# Mutations in a minibinder against a bacterial pyrophosphokinase

The target was 2-amino-4-hydroxy-6-hydroxymethyldihydropteridine pyrophosphokinase from Campylobacterota, an enzyme of folate synthesis. Its binding site comprised helices near the C-terminus and the neighboring loops and strands.

Target sequence: MKKKLSPTLTLFYYSNFPKKFNNSSKKKYCVTIGIGGNIGNTKKIFDKLILCLKKDVRFTLLMTSPLLKNPPFGFLEQSDFLNGIIRLKTNLCPNAFLKAMQRYEKKFGRKRSFQDAPRTLDIDIIFFDNKKIDTKNLIIPHKNWANRESVIIPLKHMQNN

Starting minibinder, 91 residues: SWEARFLRKQIKKALKKLKRLVKRVSPVAKSNKKFQVFVQRVEILLNVAEDFMIEQPLNADKLEQMLDAVKDMHKTVEKFAKEVKKERKKQ

Structure prediction before any mutation:
Amino acid sequence: MKKKLSPTLTLFYYSNFPKKFNNSSKKKYCVTIGIGGNIGNTKKIFDKLILCLKKDVRFTLLMTSPLLKNPPFGFLEQSDFLNGIIRLKTNLCPNAFLKAMQRYEKKFGRKRSFQDAPRTLDIDIIFFDNKKIDTKNLIIPHKNWANRESVIIPLKHMQNN
Amino acid sequence: SWEARFLRKQIKKALKKLKRLVKRVSPVAKSNKKFQVFVQRVEILLNVAEDFMIEQPLNADKLEQMLDAVKDMHKTVEKFAKEVKKERKKQ
Repeated sequence: MKKKLSPTLTLFYYSNFPKKFNNSSKKKYCVTIGIGGNIGNTKKIFDKLILCLKKDVRFTLLMTSPLLKNPPFGFLEQSDFLNGIIRLKTNLCPNAFLKAMQRYEKKFGRKRSFQDAPRTLDIDIIFFDNKKIDTKNLIIPHKNWANRESVIIPLKHMQNN
Repeated sequence: SWEARFLRKQIKKALKKLKRLVKRVSPVAKSNKKFQVFVQRVEILLNVAEDFMIEQPLNADKLEQMLDAVKDMHKTVEKFAKEVKKERKKQ
């Protein structure tokens, strides 16, 4: 299913995006992450990521957004990306969680394993409960989360399911 | 909280100002396709941000960032509109 928001912005409703996993969890922290990739194999990569996260005992998936197809905002470039939101729970602290997400980016990106291979998965931490973190390595909430279409539009449509 | 209520009021004011600006620059957008697309995307973003703020319990830190984001978008729209007008004069 598709929903056009404009000539350049489209929401996709398929498979694991959106989905409510409805898992109970005693894990400490509710974390919201953004995922992104260029069009091509990105839908398959996102589905594989969901499978990996379901098997990873450090995480309990709560819900996902629909996916937004959009060009980069504010730079007038016309490149097609898919972006979505995943909400999950974890006991990991923010820095350990960041390292875990960076490992998933490497697993699906494969830039160094394939010379000149394009990046196929980006993961950003958007919210980590209500924490405010501003360190050299980590800024939470993600900078400019509210003025990025790739973040706020999927977030809005996740709440509306 | 009183901080969140205050910030929500400030965001509503900033959104109203930006919506007025978008209407005011609409004629400039008709003369430049890139600016036209940009304005359309800004309109969508503003509506989504407003609805998200109404529907979700946001703490003061997130509301402050939202206010900053709306103000930054206002400046970006102004800057782009000026550049489009300047390009028309050179042609």

The binder initially laid helix 2 across target Phe73, Glu149, Ile152 and Lys156, and helix 3 against target Phe127, Pro141 and Trp145. Each round mutated the best design so far, called the template. All structures and binding effects described here were computed, not measured.

Round 1. Introduced into helix 3 of the binder, Ala69→Gly improved the predicted affinity. Alanine had rested against target Ala146 and Asn147, whereas glycine made a backbone hydrogen bond to Asn147. Binder Leu58 and Lys62 gained contacts with target Trp145, although binder Gln65 lost its hydrogen bond to that residue. Removing the methyl group may have let the helix settle closer. The mutation was carried forward.

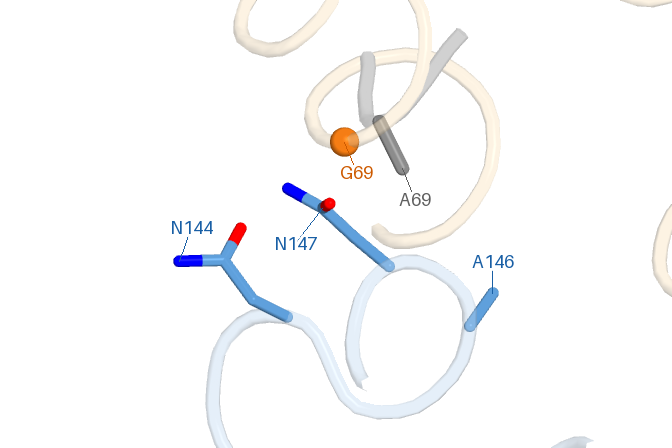
Ala69→Gly beside target Asn144, Ala146 and Asn147, with the old side chain in gray, the new residue in orange and the target residues in blue. The close-ups each come from a single predicted structure, whose polar contacts are dashed; the description keeps to bonds found in a majority of the models.

Round 2. With Leu58→Ile, in the loop between helices 2 and 3, predicted binding went down sharply. Leucine had leaned on target Trp145, but isoleucine found no lasting contact, and the salt bridge from binder Glu55 to target Lys156 also disappeared. Since the two side chains are the same size, branching next to the backbone probably made the shape unsuitable. The template kept Leu58.

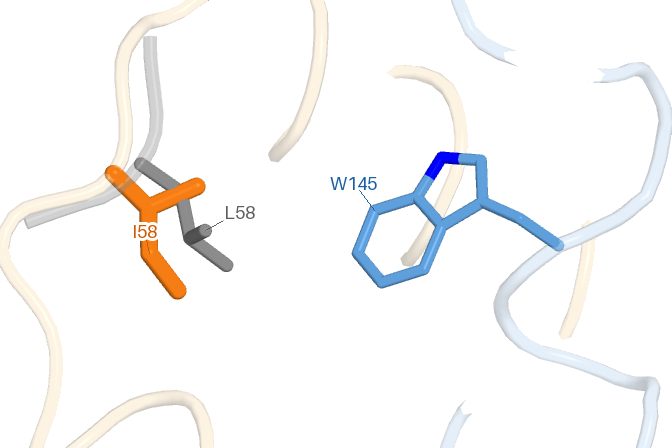
Leu58→Ile beside target Trp145.

Round 3. The Gly69→Tyr variant's modelled grip on the target was looser than before. Tyrosine touched target Asn144, Ala146 and Asn147 and hydrogen-bonded to the Asn144 backbone, but glycine's backbone bond to Asn147 was gone. So were the contacts with target Trp145 gained in round 1. Both alanine and tyrosine fared worse than glycine, suggesting that close approach mattered more here than added surface. Gly69 stayed.

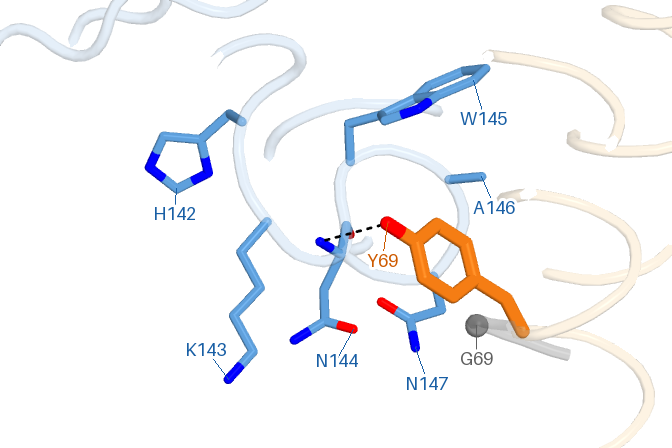
Gly69→Tyr with the target segment from His142 to Asn147.

Round 4. Taken together, Asn59→Leu in the loop and Asp61→Glu in helix 3 were predicted to disfavor binding strongly. Leucine still touched target Asn130, but its nonpolar side chain could not reproduce asparagine's hydrogen bond to that residue's backbone. Glutamate left aspartate's place against target Lys132 and Pro141 and only grazed Asn130. Binder Lys62 also lost its hydrogen bond to target Asn130. The cost could not be assigned to either mutation, and neither was kept.

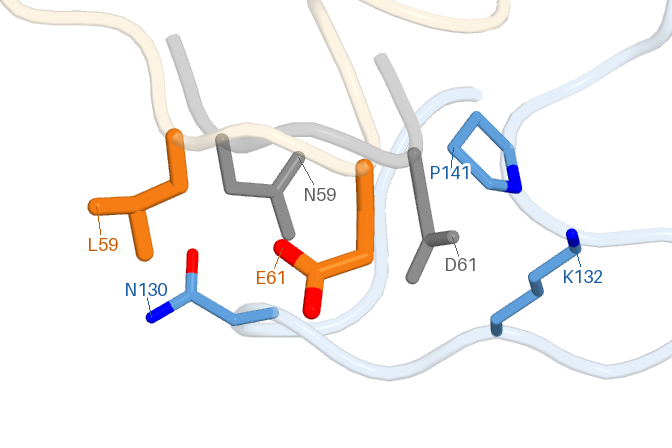
Asn59→Leu and Asp61→Glu near target Asn130, Lys132 and Pro141.

Round 5. Placed in helix 3, Glu83→Ile left the computed affinity essentially conserved. Glutamate had made no persistent contact, and isoleucine only brushed target Phe75. Binder Lys34 and Phe80 also came against that ring, but the additional packing at this end of the site apparently counted for little. The template was unchanged.

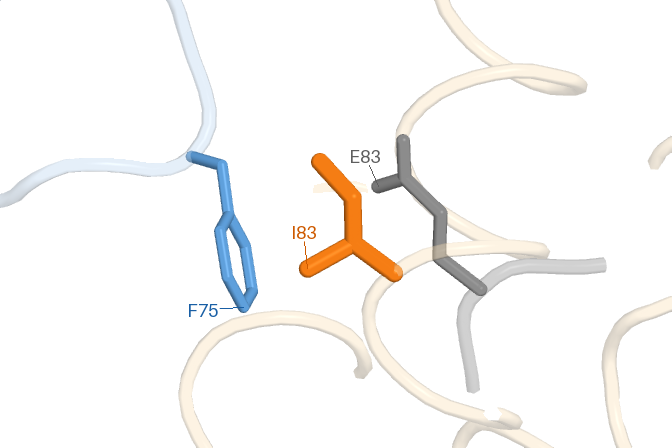
Glu83→Ile near target Phe75.

Round 6. For Lys62→His in helix 3, predicted binding fell steeply. Lysine had lain against target Phe127, Pro141 and Trp145 while hydrogen-bonding to Asn130, to the backbone of Asp129 and, through its own backbone, to Trp145. Histidine preserved the packing but none of those bonds. A short, rigid ring probably could not replace a flexible chain that crosses a nonpolar surface and delivers an amino group beyond it. Lys62 was retained.

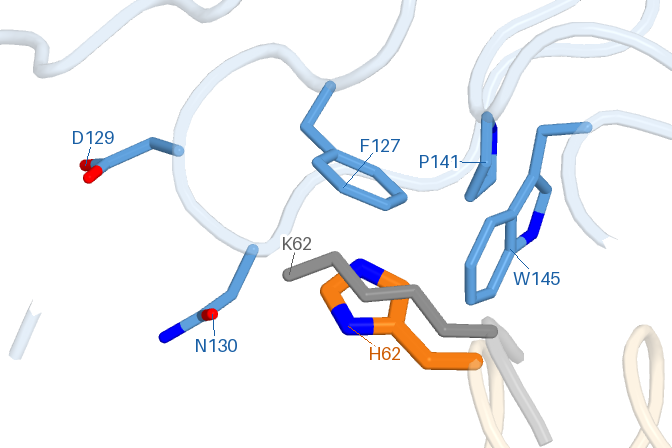
Lys62→His among target Phe127, Asp129, Asn130, Pro141 and Trp145.

Round 7. The Val37→Glu variant was predicted to hold the target more tightly than the template did. Valine, on helix 2, had scarcely reached target Thr8, whereas glutamate lay against this loop residue and hydrogen-bonded to it. Binder Arg41 also gained contact with target Leu9, while binder Gln65 lost its packing against target Trp145. A longer side chain able to accept a hydrogen bond plausibly suited the polar threonine. Glu37 joined Gly69 in the template.

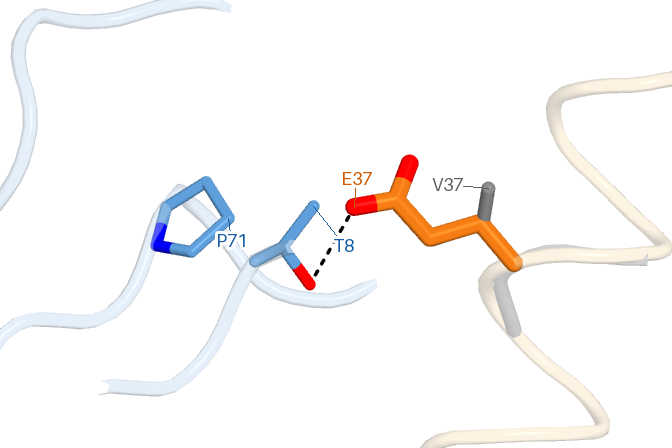
Val37→Glu with target Thr8 and Pro71.

Round 8. Taken on its own, Met66→Phe in helix 3 appeared to disfavor binding in the model. Both side chains sat against target Trp145 and Ala146, and no other contact changed, so the contacts did not explain the decline. Flexible methionine may simply have fitted this surface better than a rigid ring. The mutation was dropped.

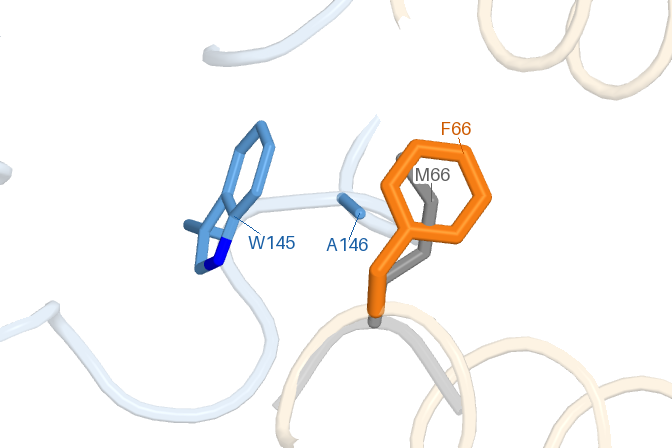
Met66→Phe beside target Trp145 and Ala146.

Round 9. Introduced into the binder, Lys62→Phe severely compromised the predicted affinity. Phenylalanine touched target Phe127, Asn130 and Pro141 but gave up the hydrogen bond to Asn130 and all of lysine's contact with Trp145. Binder Leu58, Asn59 and Asp61 lost contacts too. Together with the histidine result, this suggested that ring packing could not substitute for lysine's reach and hydrogen bonding. Lys62 again stayed.

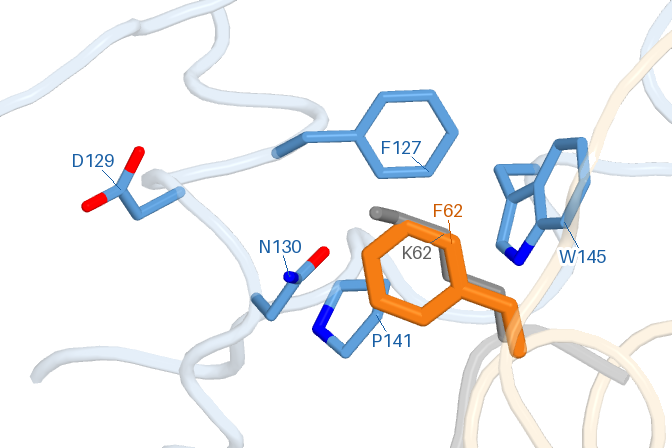
Lys62→Phe among target Phe127, Asp129, Asn130, Pro141 and Trp145.

Round 10. With Arg41→Pro in helix 2, computed binding went down by a wide margin. Arginine had formed a salt bridge with target Glu149, hydrogen-bonded to the backbone of target Pro71 and packed among Leu9, Pro71 and Phe73. The variant could not be placed reliably on the target, leaving its contacts unknown. Proline offers neither a charge nor a hydrogen-bond donor, and it may also have distorted the helix. The template kept Arg41.

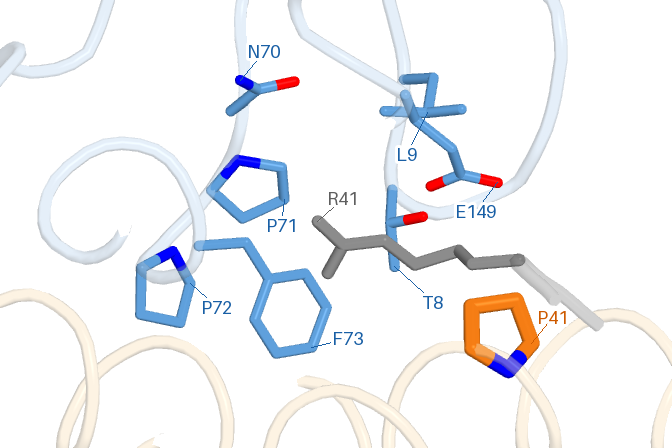
Arg41→Pro with target residues including Leu9, Pro71, Phe73 and Glu149.

Round 11. The variant combining Val48→Tyr in helix 2 with Asp61→Glu had a looser predicted grip than the template. Tyrosine kept valine's contacts with target Ile152, Ile153 and Lys156, reached target Leu5 and hydrogen-bonded to target His157. This time Glu61 preserved the packing against target Lys132 and Pro141. No lost contact accounted for the result. Tyrosine may have crowded the site, but its effect was not isolated. Both mutations were discarded.

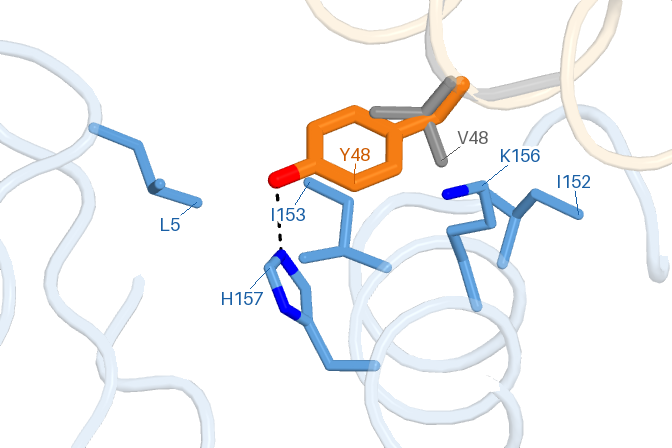
Val48→Tyr with target Leu5, Ile152, Ile153, Lys156 and His157.

Round 12. As a pair, Leu45→Thr and Asp51→Glu, both in helix 2, appeared to favor binding in the prediction. Threonine kept leucine's contact with target Asn147 but not with Glu149, and binder Met73 also came against Asn147. Aspartate had only skimmed target Lys156, whereas the longer glutamate formed a salt bridge with it. The gain could have come from that charge pair, from a smaller, more polar residue facing a polar patch, or from both. The two mutations entered the template together.

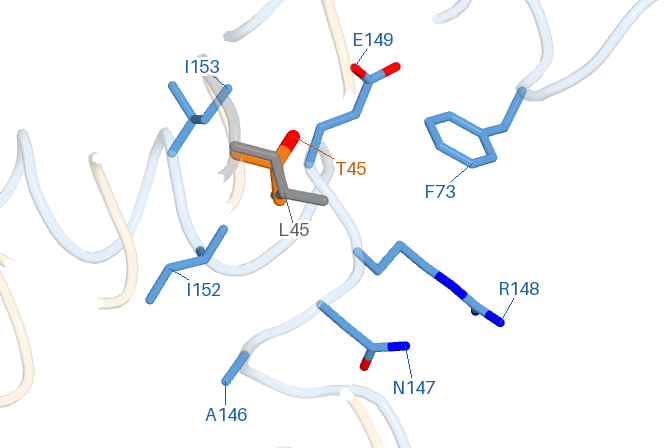
Leu45→Thr with target residues including Phe73, Asn147, Glu149 and Ile152.

Round 13. Introduced together into helix 2, Phe38→His and Ile44→Val gave a predicted affinity that was largely conserved. Histidine made only glancing contact with target Phe73, where phenylalanine had packed. Valine still met target Leu9 and added Leu5. Elsewhere, binder Gln40 reached target Pro7, while contacts with target Phe75 and Glu77 were lost. These changes may have offset one another or each been minor. Neither mutation was adopted.

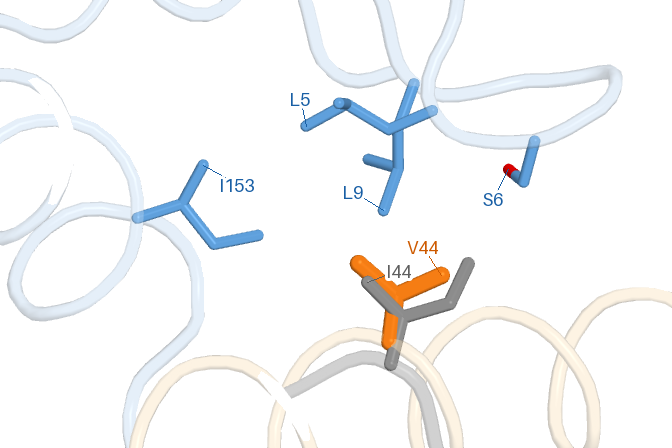
Ile44→Val near target Leu5, Ser6, Leu9 and Ile153.

Round 14. With Asp61→Ala, predicted binding stayed about level. Alanine rested against target Lys132 and Pro141 as aspartate had. The negative charge therefore seemed dispensable despite the nearby lysine, and a methyl group was enough to maintain the contacts. The template retained Asp61.

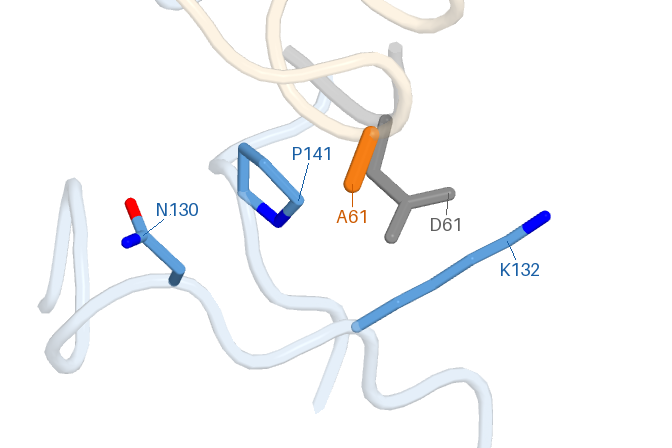
Asp61→Ala near target Asn130, Lys132 and Pro141.

Round 15. The Arg41→Trp variant's predicted hold on the target was far looser than before. As with proline, no dependable bound arrangement emerged. Tryptophan is compatible with a helix and offers ample packing surface, but cannot form arginine's salt bridge with target Glu149. The two results thus pointed to a need for arginine's charge, shape and hydrogen bonding, beyond an intact helix. Arg41 remained.

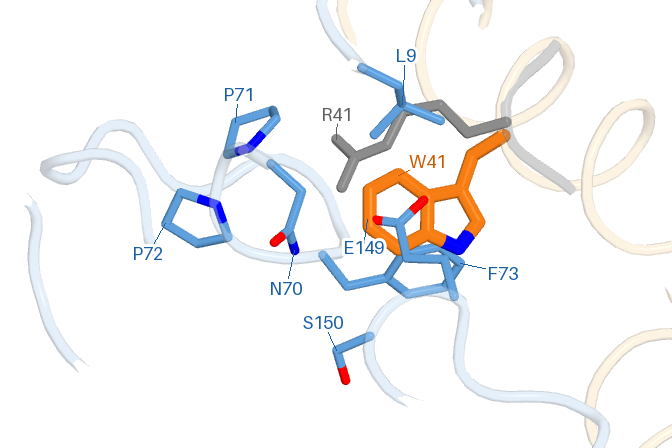
Arg41→Trp, laid onto the earlier design's pose, with target residues including Leu9, Pro71, Phe73 and Glu149.

Round 16. By itself, Phe52→Leu in helix 2 was predicted to disfavor binding. Phenylalanine had spanned target Trp145, Ile152, Leu155 and Lys156, and leucine reached all but Ile152. The hydrogen bond from binder Lys62 to target Asn130 was also lost, although binder Asn59 gained one to the same residue. The smaller side chain probably filled this largely hydrophobic patch less completely. Phe52 was kept.

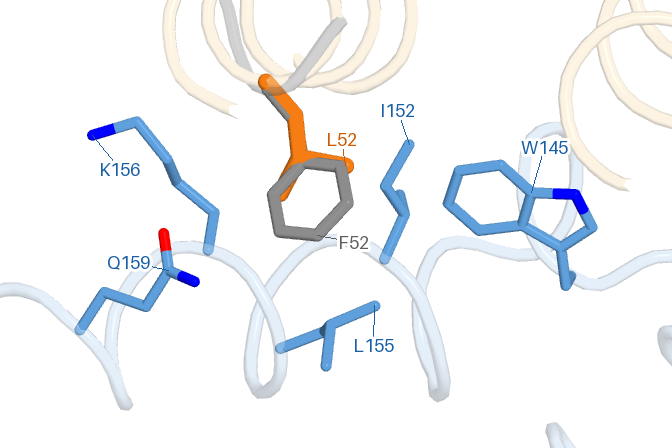
Phe52→Leu among target Trp145, Ile152, Leu155, Lys156 and Gln159.

Round 17. Placed in helix 3, Phe80→Ile roughly conserved the modelled affinity. Phenylalanine had touched target Phe75, whereas isoleucine had no stable partner on the target. Binder Phe35 also left that ring, and binder Lys34 lost its salt bridge with target Glu77. As in round 13, contacts with this part of the target loop seemed expendable. The mutation was not carried forward.

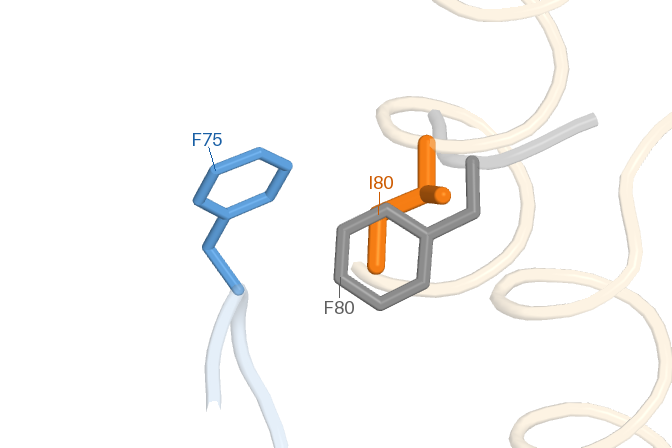
Phe80→Ile near target Phe75.

Round 18. For Phe80→Leu, predicted binding stayed put. Leucine maintained the contact with target Phe75 that isoleucine had lost, yet both variants were comparable to the template. This supported the inference that packing at binder position 80 contributed little. The template was left as it stood.

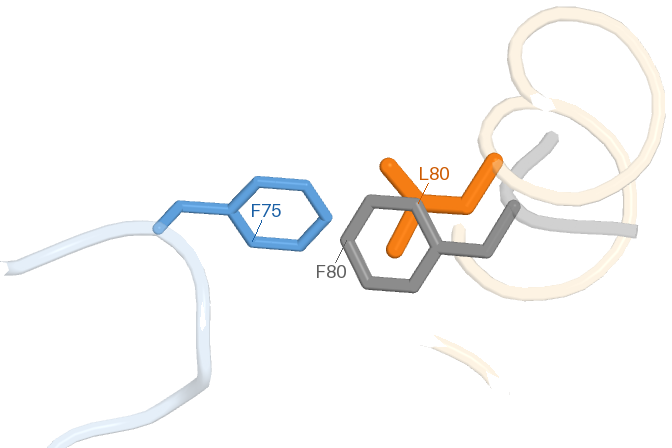
Phe80→Leu beside target Phe75.

The best design was the template established in round 12, carrying Val37→Glu, Leu45→Thr, Asp51→Glu and Ala69→Gly. It was predicted to bind far better than the starting design, and its interface was modelled with confidence.

Final sequence: SWEARFLRKQIKKALKKLKRLVKRVSPVAKSNKKFQEFVQRVEITLNVAEEFMIEQPLNADKLEQMLDGVKDMHKTVEKFAKEVKKERKKQ

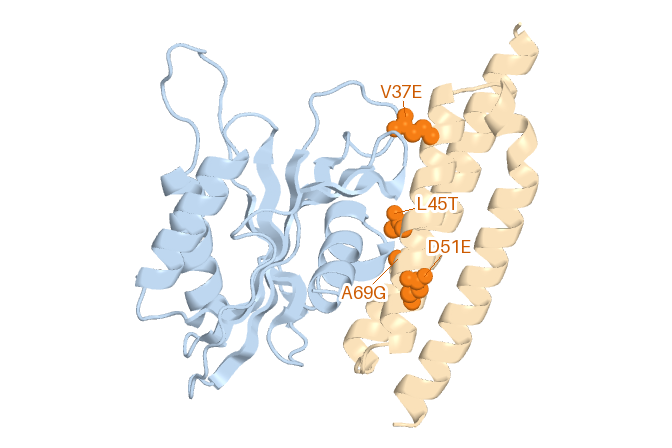
The final complex, with the target in pale blue, the binder in pale orange and the side chains that differ from the start as orange spheres.

Against this target, the predictions depended most on binder Arg41, Lys62 and Leu58 among the positions tested. They favored arginine at 41 to link target Glu149 and the Pro71 backbone, lysine at 62 to cross target Phe127, Pro141 and Trp145 and bond to Asn130, and leucine at 58 to meet Trp145. Around that tryptophan, they also preferred an aromatic Phe52 and a flexible Met66 on the binder.

The predicted gains came from glycine at binder position 69, close to target Asn147, from glutamate at 37, and from Thr45 and Glu51 as a pair. Glu37 still touched target Thr8 in the final model, although its hydrogen bond was no longer seen. Binder positions 80 and 83 tolerated the mutations tried, as did 38 and 44 together, and 61 accepted alanine.

The predictions argued against proline or tryptophan at binder position 41, rings at 62, 66 or 69, isoleucine at 58 and leucine at 52, as well as Leu59 or Tyr48 in combination with Glu61. Overall, they favored closely fitted packing around target Trp145, flanked by charged side chains long enough to reach their polar partners.